# Fitting an antibody to an Mth938-like domain

The site on this Mth938-like domain-containing protein from Thermodesulfobacteriota mixes acidic side chains, aromatic rings and exposed backbone. An antibody must cover the greasy surfaces without stranding polar groups that would otherwise bond to water. All structures and binding outcomes here are predictions from modeled complexes, not measurements.

Target: MAHIDDYSFGSMTIDGHAFHEDVTIVRGKAAGGWWRKSGHLAGIQDLKDVVAARPKVLVLGTGSSGLLQIDPALPGLLREQGIELIAQPTPQAVATFNRLAQQSLDVAGAFHLTC

Starting antibody Fv: VH: QVQLKQSGPGLVAPSQSLSITCTVSGFSLTRKLMSWVRQPPGKGLEWLGVIASYGEEFYNSALKSRLTISKDNSKSQVFLKMNSLQSEDTARYYCASPIHSRGYKDYWGQGTSVTVSA VL: DVLMTQSPLSLPVSLGDQASISCRSSQSLLQGEGFNNLEWYLQKPGQSPKLLIYKVSKRASGVPNRFSGSGSGTDFTLKISRVEAEDLGVYYCFQRLHLELTFGGGTKLEIK

Structure prediction before any mutation:
Amino acid sequence: MAHIDDYSFGSMTIDGHAFHEDVTIVRGKAAGGWWRKSGHLAGIQDLKDVVAARPKVLVLGTGSSGLLQIDPALPGLLREQGIELIAQPTPQAVATFNRLAQQSLDVAGAFHLTC
Amino acid sequence: QVQLKQSGPGLVAPSQSLSITCTVSGFSLTRKLMSWVRQPPGKGLEWLGVIASYGEEFYNSALKSRLTISKDNSKSQVFLKMNSLQSEDTARYYCASPIHSRGYKDYWGQGTSVTVSA
Amino acid sequence: DVLMTQSPLSLPVSLGDQASISCRSSQSLLQGEGFNNLEWYLQKPGQSPKLLIYKVSKRASGVPNRFSGSGSGTDFTLKISRVEAEDLGVYYCFQRLHLELTFGGGTKLEIK
């Protein structure tokens, strides 16, 4: 189970590894380089690795101030794949991800680390 | 081996502009947030701004109208430009890398001393 | 803007003394379930700053265990249990939660 050790503006530590770029956690593995075609909008096209893993829940961190926007179609498209979306500002999303992962829920994460 | 090496002018006339280059080695600039910080002589540290891994820029609001931070990932360089310099802009200017994985250590350039002549 | 206020501004000590440095923020640095985005930096004479403590209390690589950080919310403390000559310099707190990011004014640790 992946664990997010700490988050600050532009930085997240996951299982002892520091990331200074947007990150995903899929099947317990953290990866940097989460990139979106539209920089401040998250859509289904930006989450292909997440969808392929078919988690029960995706926790999406929308930035330190919650400024990453969500494509209005995204929740419905994920639901069609059996995935529940929880979108929150990243400080809150960290807590949600860790709680769900600790409960052994099949959870993935995608986190925007700046605003 | 991580290194941040700075270059740039030491003496600048009032109302001119400043350009400092920070060249990084030992890590990929495409994966790191980079910060600029300055320190006037005998004074404390002042955060100037950051450039995120994907190129997003965030600035000290008091200086934003005069600051530009940019980078060239292919050359491993981060740039600071400041316009309309005044005597209070005399300072040592630093680039800095955030805490790295394994080791939990940051890295700073050697600093560039900039004097704005009266 | 978050104002970071350090005290004292100058802290004269003898080698072997305990030292204590205070940092107060004008806004809470607590986020979510207990994360505090407070760092301490040391700038030794003639050197660039270096990270000493992150996340209030965690020591950066190579930092001796005589350094300890504590606090939460708006009040934070850095302690040095037995000051050594290599500990002399200026200490800065730094907050990384509220944009724009801000340093404290510094505390100079120096020999009596």

Numbering is sequential along each chain. Each round modifies the best design so far and is compared with it.

## Around target F9 and H20

Round 1 combines heavy-chain R31S/H100I/S101V with light-chain R96N. In that order, the old residues form a salt bridge with target E21, graze A18, contact H17 and A18, and rest on S8 while bonding to F9's backbone. Is the variant expected to keep, gain or lose binding?

Result: Likely to lose binding. No reliable pose emerges. Removing the salt bridge may contribute, but no substitution is isolated.

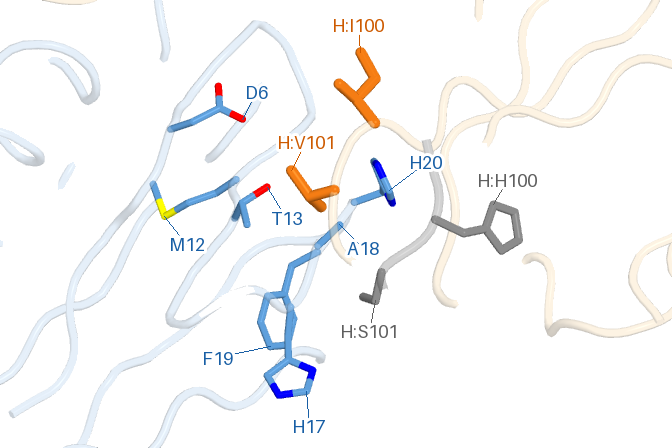
Heavy-chain H100I/S101V overlaid on the earlier pose near target H17, A18 and H20, with old side chains gray, new ones orange and target residues blue. Throughout, dashed lines are the polar contacts of just the one model drawn; the description keeps to bonds found in a majority of the models.

Round 2 tries light-chain R96K alone, where arginine rests on target S8 and shares a backbone hydrogen bond with F9. Does the modeled variant hold on as well as before?

Result: Yes, and even better, so it is carried forward. Lysine preserves both contacts and the positive charge, while heavy-chain Y104 loses its bond to target G16. The contacts do not explain the gain.

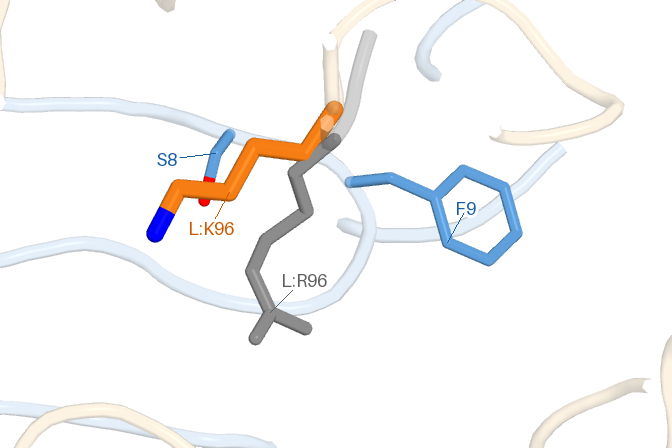
Light-chain R96K beside target S8 and F9.

Round 3 makes heavy-chain L33P, replacing a leucine that lies against target G10. In what direction, if any, would predicted binding move?

Result: Sharply downward, with no dependable pose. Proline shortens the side chain's reach and constrains the backbone, either of which could spoil the fit.

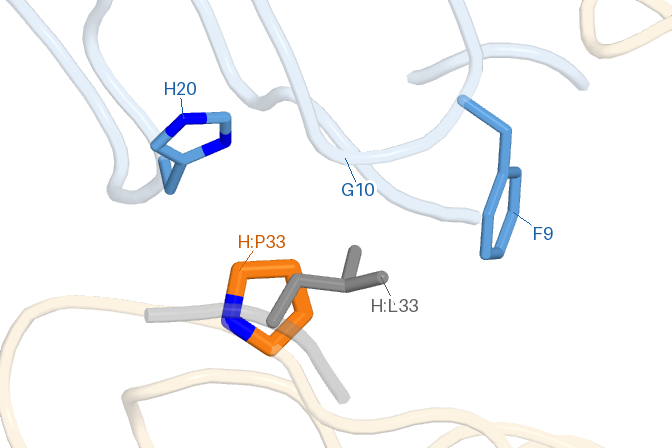
Heavy-chain L33P near target F9, G10 and H20.

Round 4 pairs heavy-chain F58M with light-chain Q31Y. The phenylalanine covers target F9, T114 and C115, and the glutamine meets P91. Should this pair be avoided?

Result: Yes, predicted binding drops steeply and the pose is uncertain. Losing a flat ring at one position or adding a bulky one at the other could be responsible.

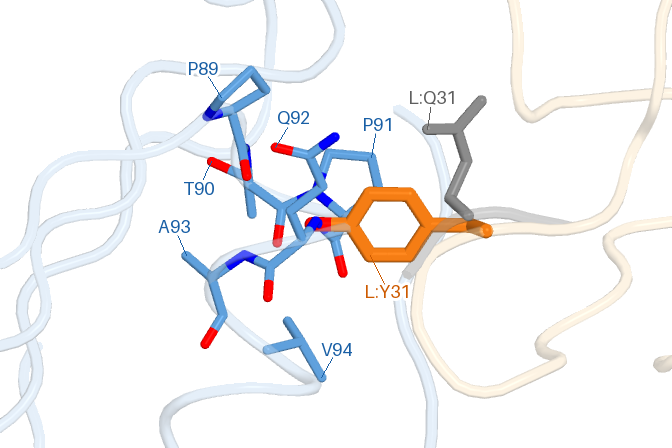
Light-chain Q31Y overlaid on the earlier pose near target P91 and V94.

Round 5 tests heavy-chain F58Y, altering that same ring against target F9, T114 and C115. Does it bring stronger predicted binding?

Result: No, binding weakens, and the model cannot place the antibody with confidence. Tyrosine adds only a hydroxyl, suggesting little room for an extra polar group here.

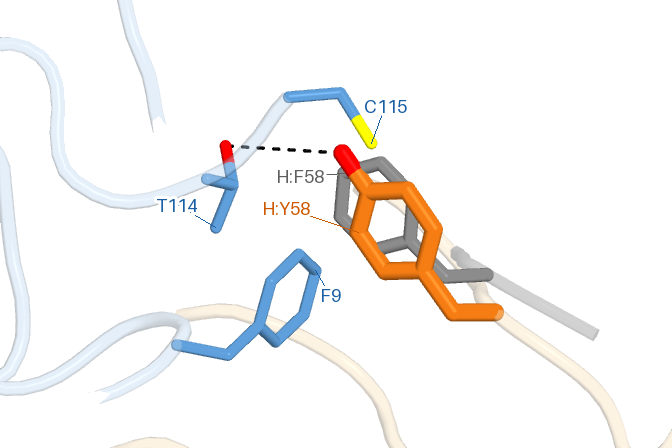
Heavy-chain F58Y beside target F9, T114 and C115.

Round 6 introduces heavy-chain P98L, where proline touches target H20. Is binding expected to hold, rise or fall?

Result: Likely to rise, and the substitution stays. Leucine makes no consistent target contact, but heavy-chain L33 now meets target H20, heavy-chain I99 meets F9, and heavy-chain Y104 bonds to D6, while a few other contacts fade. Removing proline may let the loop settle differently.

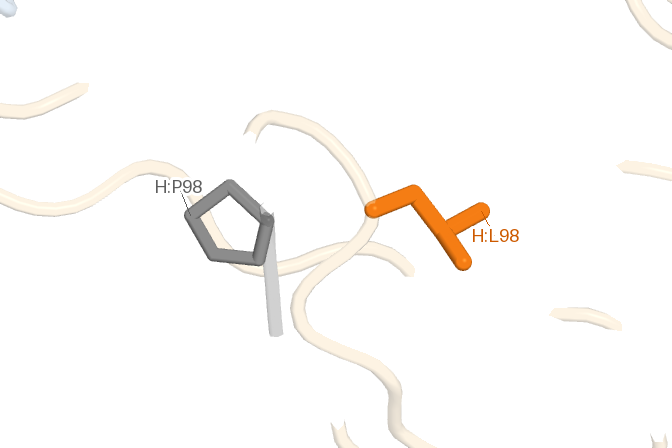
Heavy-chain P98L, with the old binder overlaid on the new pose and no target residue close enough to draw.

## The acidic residues and their neighbors

Round 7 joins heavy-chain S101L to light-chain K55Y. The serine grazes target A18 and H20, and the lysine lies against D6. Does the modeled grip remain as good?

Result: No, it is much poorer, with no trustworthy pose. Taking a positive charge away from aspartate, or crowding the serine's space, could explain this.

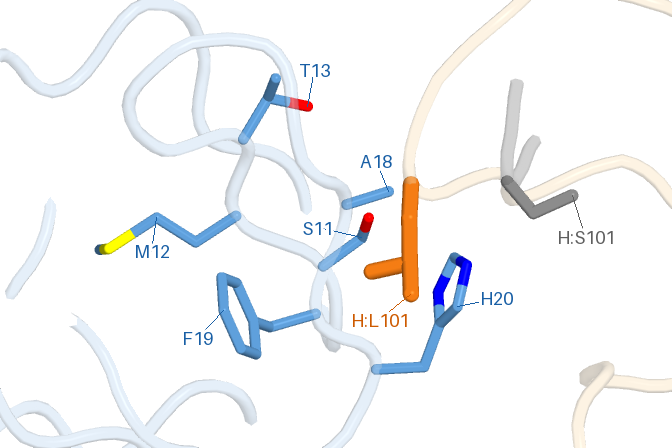
Heavy-chain S101L overlaid on the earlier pose near target A18 and H20.

Round 8 makes heavy-chain S53E/Y54D and light-chain G32Q/N37Q. Respectively, the old residues bond to target H20's backbone, bond to and cover E21, graze P91 and A95, and bond to D6 and Y7's backbone. Which way would predicted binding move?

Result: Far downward. Light-chain Q37 keeps its bonds and Q32 reaches target A95. Heavy-chain D54 loses steady contact, however, and heavy-chain E53, despite bonding to target E21's backbone, brings like charges together. Repulsion is a plausible cause.

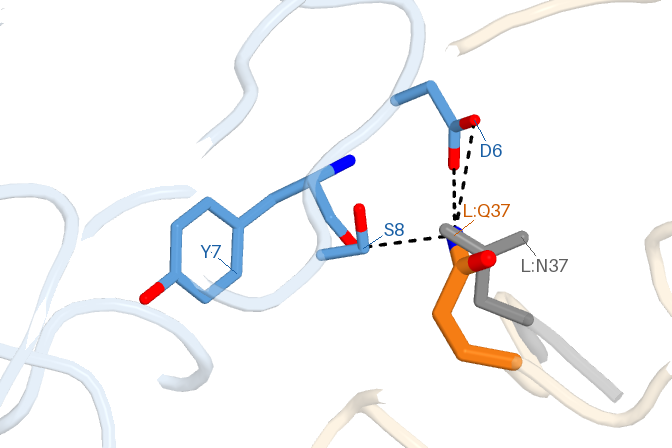
Light-chain N37Q beside target D6, Y7 and S8.

Round 9 combines heavy-chain A52F with light-chain N37S/H98F/E100P. The alanine grazes target T114, the asparagine bonds to D6 and Y7's backbone, the histidine brushes S64, and the glutamate has no steady contact. Should these be avoided?

Result: No, they boost predicted binding and are all retained. Heavy-chain F52 covers target G10 and T114. Light-chain F98 rests on target S64, whose contacts now include a hydrogen bond from the backbone of light-chain L97. Light-chain S37 keeps only the Y7 bond, and P100 stays out of contact. The added packing may outweigh lost polar contacts, including heavy-chain R31's salt bridge.

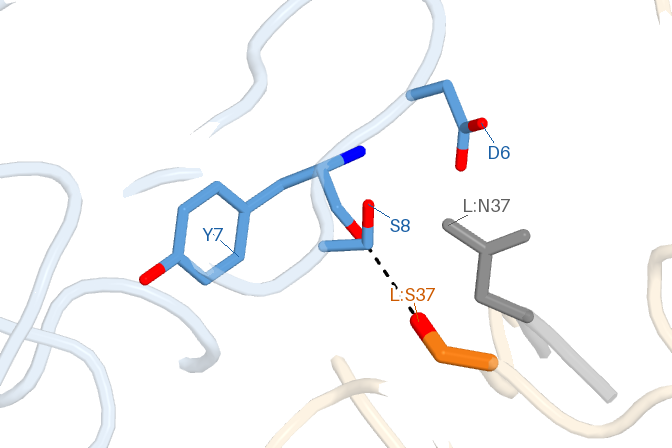
Light-chain N37S beside target D6, Y7 and S8.

Round 10 makes light-chain F35K/S37L/K55A/L99F. In order, the old residues touch target D5 and V94, bond to Y7's backbone, meet D6, and cover F9 and C115. Is stronger binding predicted?

Result: No, binding weakens greatly, and no convincing pose forms. The charge beside target D6 is again removed, but any of these substitutions could contribute.

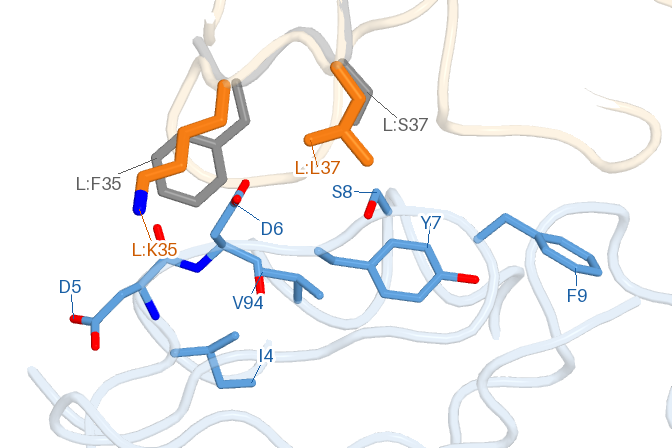
Light-chain F35K/S37L overlaid on the earlier pose near target D5, Y7 and V94.

Round 11 pairs heavy-chain H100Y with light-chain F35M. The histidine skims target S11 and H20, and the phenylalanine contacts D5 and V94. Is the variant expected to keep, gain or lose binding?

Result: Likely to gain, so both carry forward. Heavy-chain Y100 bonds through its backbone to target H20, and light-chain M35 meets D6 and V94. Light-chain K55 gains a bond to target D5's backbone as light-chain S37 loses its Y7 bond. A better backbone fit may be the benefit.

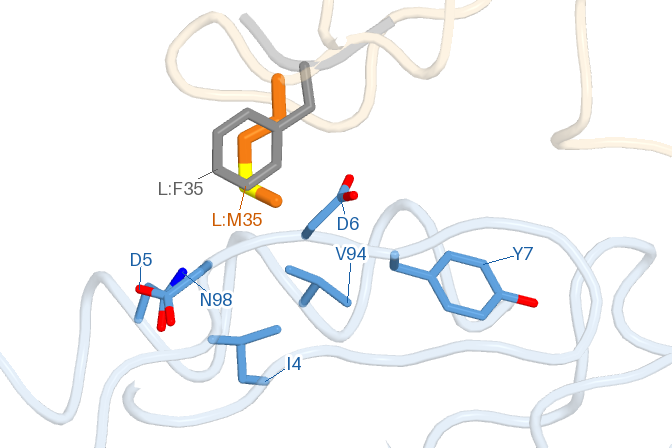
Light-chain F35M near target D5, D6 and V94.

Round 12 combines heavy-chain Y54R with light-chain Q31V/E33D. The tyrosine rests on target E21, the glutamine contacts Y7 and P91 and bonds to Y7's backbone, and the glutamate brushes A95, N98 and R99. Does the modeled antibody hold on as well?

Result: Yes, and better, so the set is kept. Heavy-chain R54 forms a salt bridge with target E21. Light-chain V31 nestles against target Y7, P91 and V94, light-chain G32 gains a backbone bond with P91, and light-chain D33 only grazes A95. Matched charge and compact nonpolar packing probably outweigh the contacts lost.

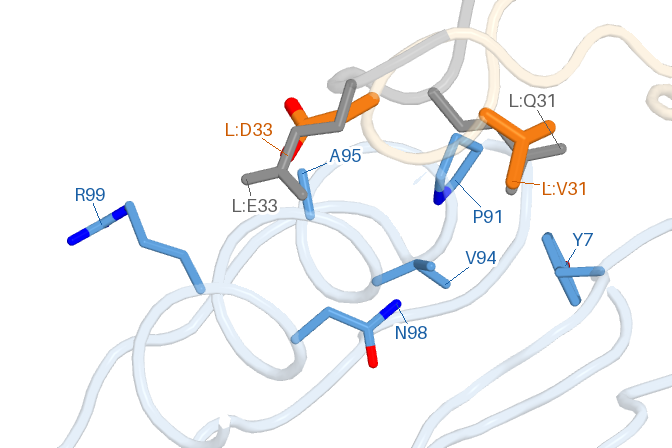
Light-chain Q31V/E33D near target Y7, P91, V94 and A95.

## From target F9 to the P91 helix

Round 13 makes heavy-chain F58I and light-chain L30F/L99F. The old residues respectively cover target F9 and T114, graze P91, and cover F9 and C115. Where would predicted binding go?

Result: Steeply downward. Each replacement touches the same partners, though heavy-chain F52 loses target F9. The contacts explain little, but shape around that ring may matter more than greasiness alone.

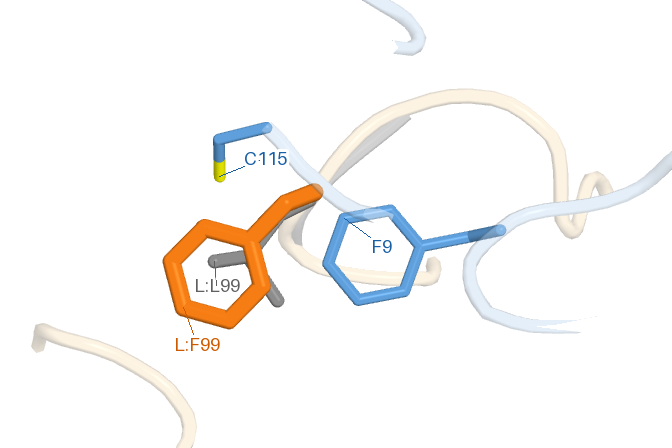
Light-chain L99F beside target F9 and C115.

Round 14 tries light-chain L97N. The leucine lies against target Y7 and P91, and its backbone bonds to S64. Should this be avoided?

Result: Yes, predicted binding drops greatly. Asparagine merely brushes target F9, the pose shifts, and light-chain V31 loses Y7 and V94. A polar amide probably cannot replace leucine on this nonpolar patch.

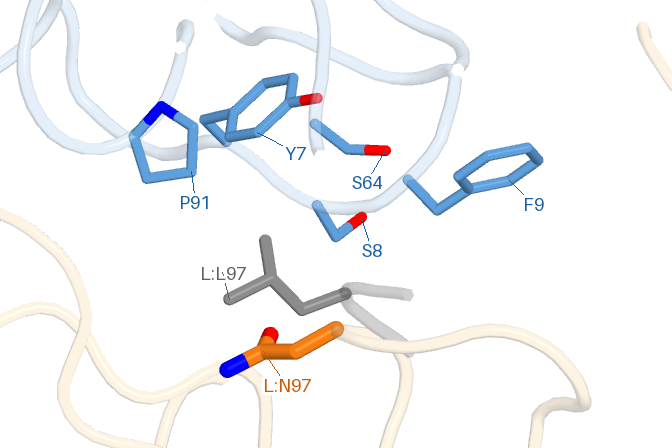
Light-chain L97N near target Y7, F9, S64 and P91.

Round 15 makes light-chain L30I/S37Y/F98R. The leucine grazes target P91, the serine skims Y7 and S8, and the phenylalanine rests on S64. Does stronger predicted binding follow?

Result: No, it is far weaker. Light-chain Y37 presses on target Y7, S8 and P91, while light-chain I30 loses contact and R98 only brushes target S65. The pose shifts, costing heavy-chain contacts with target F9 and H20. The tyrosine may act as a wedge, though it is not tested alone.

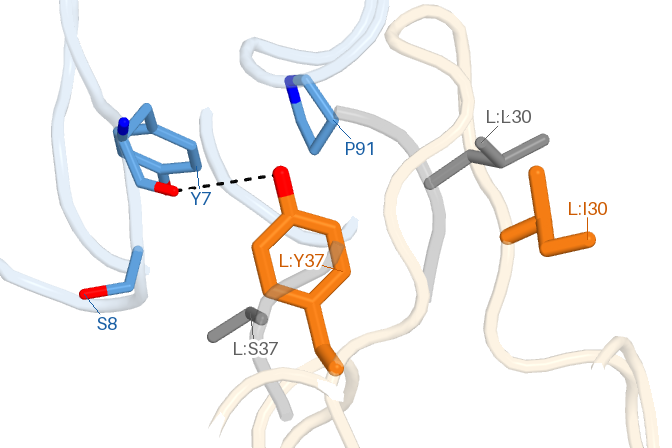
Light-chain L30I/S37Y near target Y7, S8 and P91.

Round 16 pairs heavy-chain F52Y with light-chain K96Q. The phenylalanine covers target F9, G10 and H20, and the lysine shares a backbone bond with F9. Is binding expected to hold, rise or fall?

Result: Likely to fall. Light-chain Q96 keeps the backbone bond. Heavy-chain Y52 bonds to target F9's backbone but packs only against G10, and heavy-chain Y100 loses its H20 bond. Reduced packing or the missing charge may be the cost.

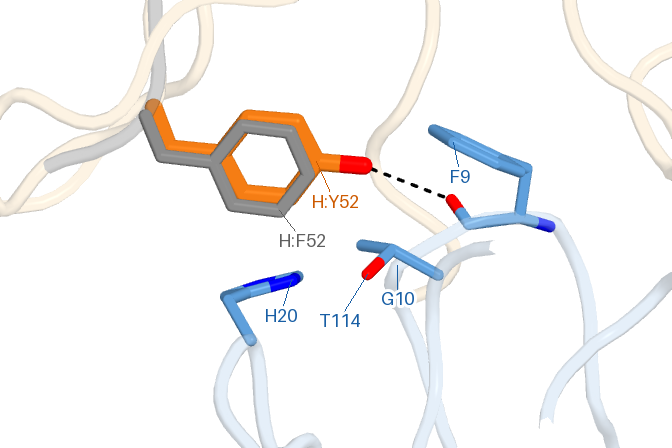
Heavy-chain F52Y near target F9, G10 and H20.

Round 17 makes light-chain G32P, where glycine shares a backbone hydrogen bond with target P91. Does the modeled variant hold on as well?

Result: No, less well. Proline reaches target A95, but the P91 bond disappears and light-chain V31 loses target Y7. Proline has no backbone NH to donate, which likely explains the loss.

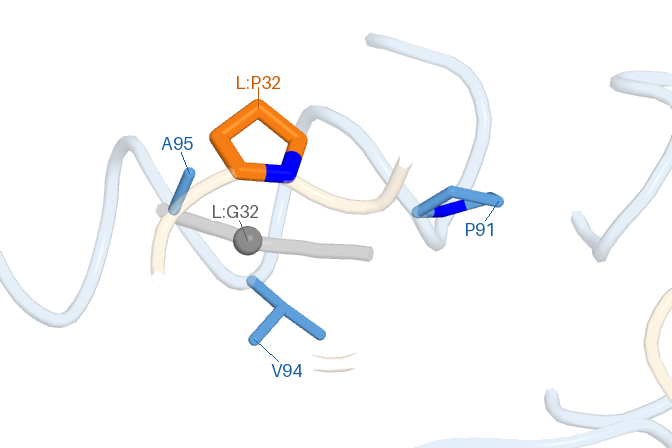
Light-chain G32P near target P91, V94 and A95.

## The whole interface

The best design comes from round 12, with a confidently modeled interface and predicted binding far better than the start. It carries heavy-chain A52F/Y54R/P98L/H100Y and light-chain Q31V/E33D/F35M/N37S/R96K/H98F/E100P.

Final antibody Fv: VH: QVQLKQSGPGLVAPSQSLSITCTVSGFSLTRKLMSWVRQPPGKGLEWLGVIFSRGEEFYNSALKSRLTISKDNSKSQVFLKMNSLQSEDTARYYCASLIYSRGYKDYWGQGTSVTVSA VL: DVLMTQSPLSLPVSLGDQASISCRSSQSLLVGDGMNSLEWYLQKPGQSPKLLIYKVSKRASGVPNRFSGSGSGTDFTLKISRVEAEDLGVYYCFQKLFLPLTFGGGTKLEIK

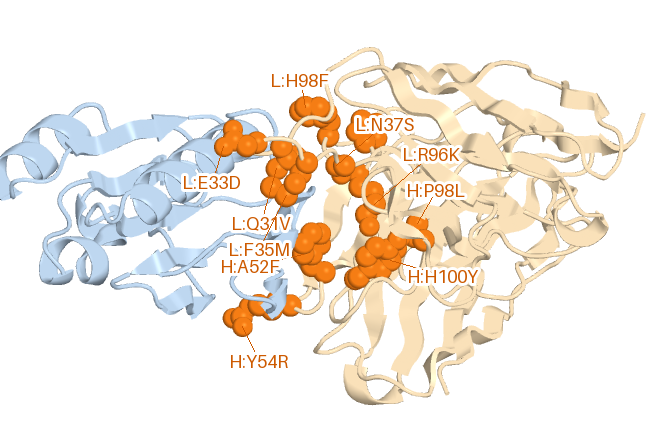
The final complex, with target pale blue, binder pale orange and side chains that differ from the start as orange spheres.

The predictions favor nonpolar cover for target F9 and H20, supplied by heavy-chain L33, F52 and F58 and light-chain L99 and L101. Target Y7 and P91 suit the aliphatic light-chain V31 and L97, and target S64 takes the ring of light-chain F98. Positive partners suit the acids, with heavy-chain R54 at target E21 and light-chain K55 at target D6. Backbone bonds from light-chain G32, K96 and L97 and heavy-chain Y100 complete the interface.

Single substitutions argue against proline at heavy-chain 33 or light-chain 32, a hydroxyl on heavy-chain F58, and a polar amide at light-chain 97. Less certainly, the combined rounds argue against acids near target E21, bulk at light-chain 37 and removing the charge at light-chain 55.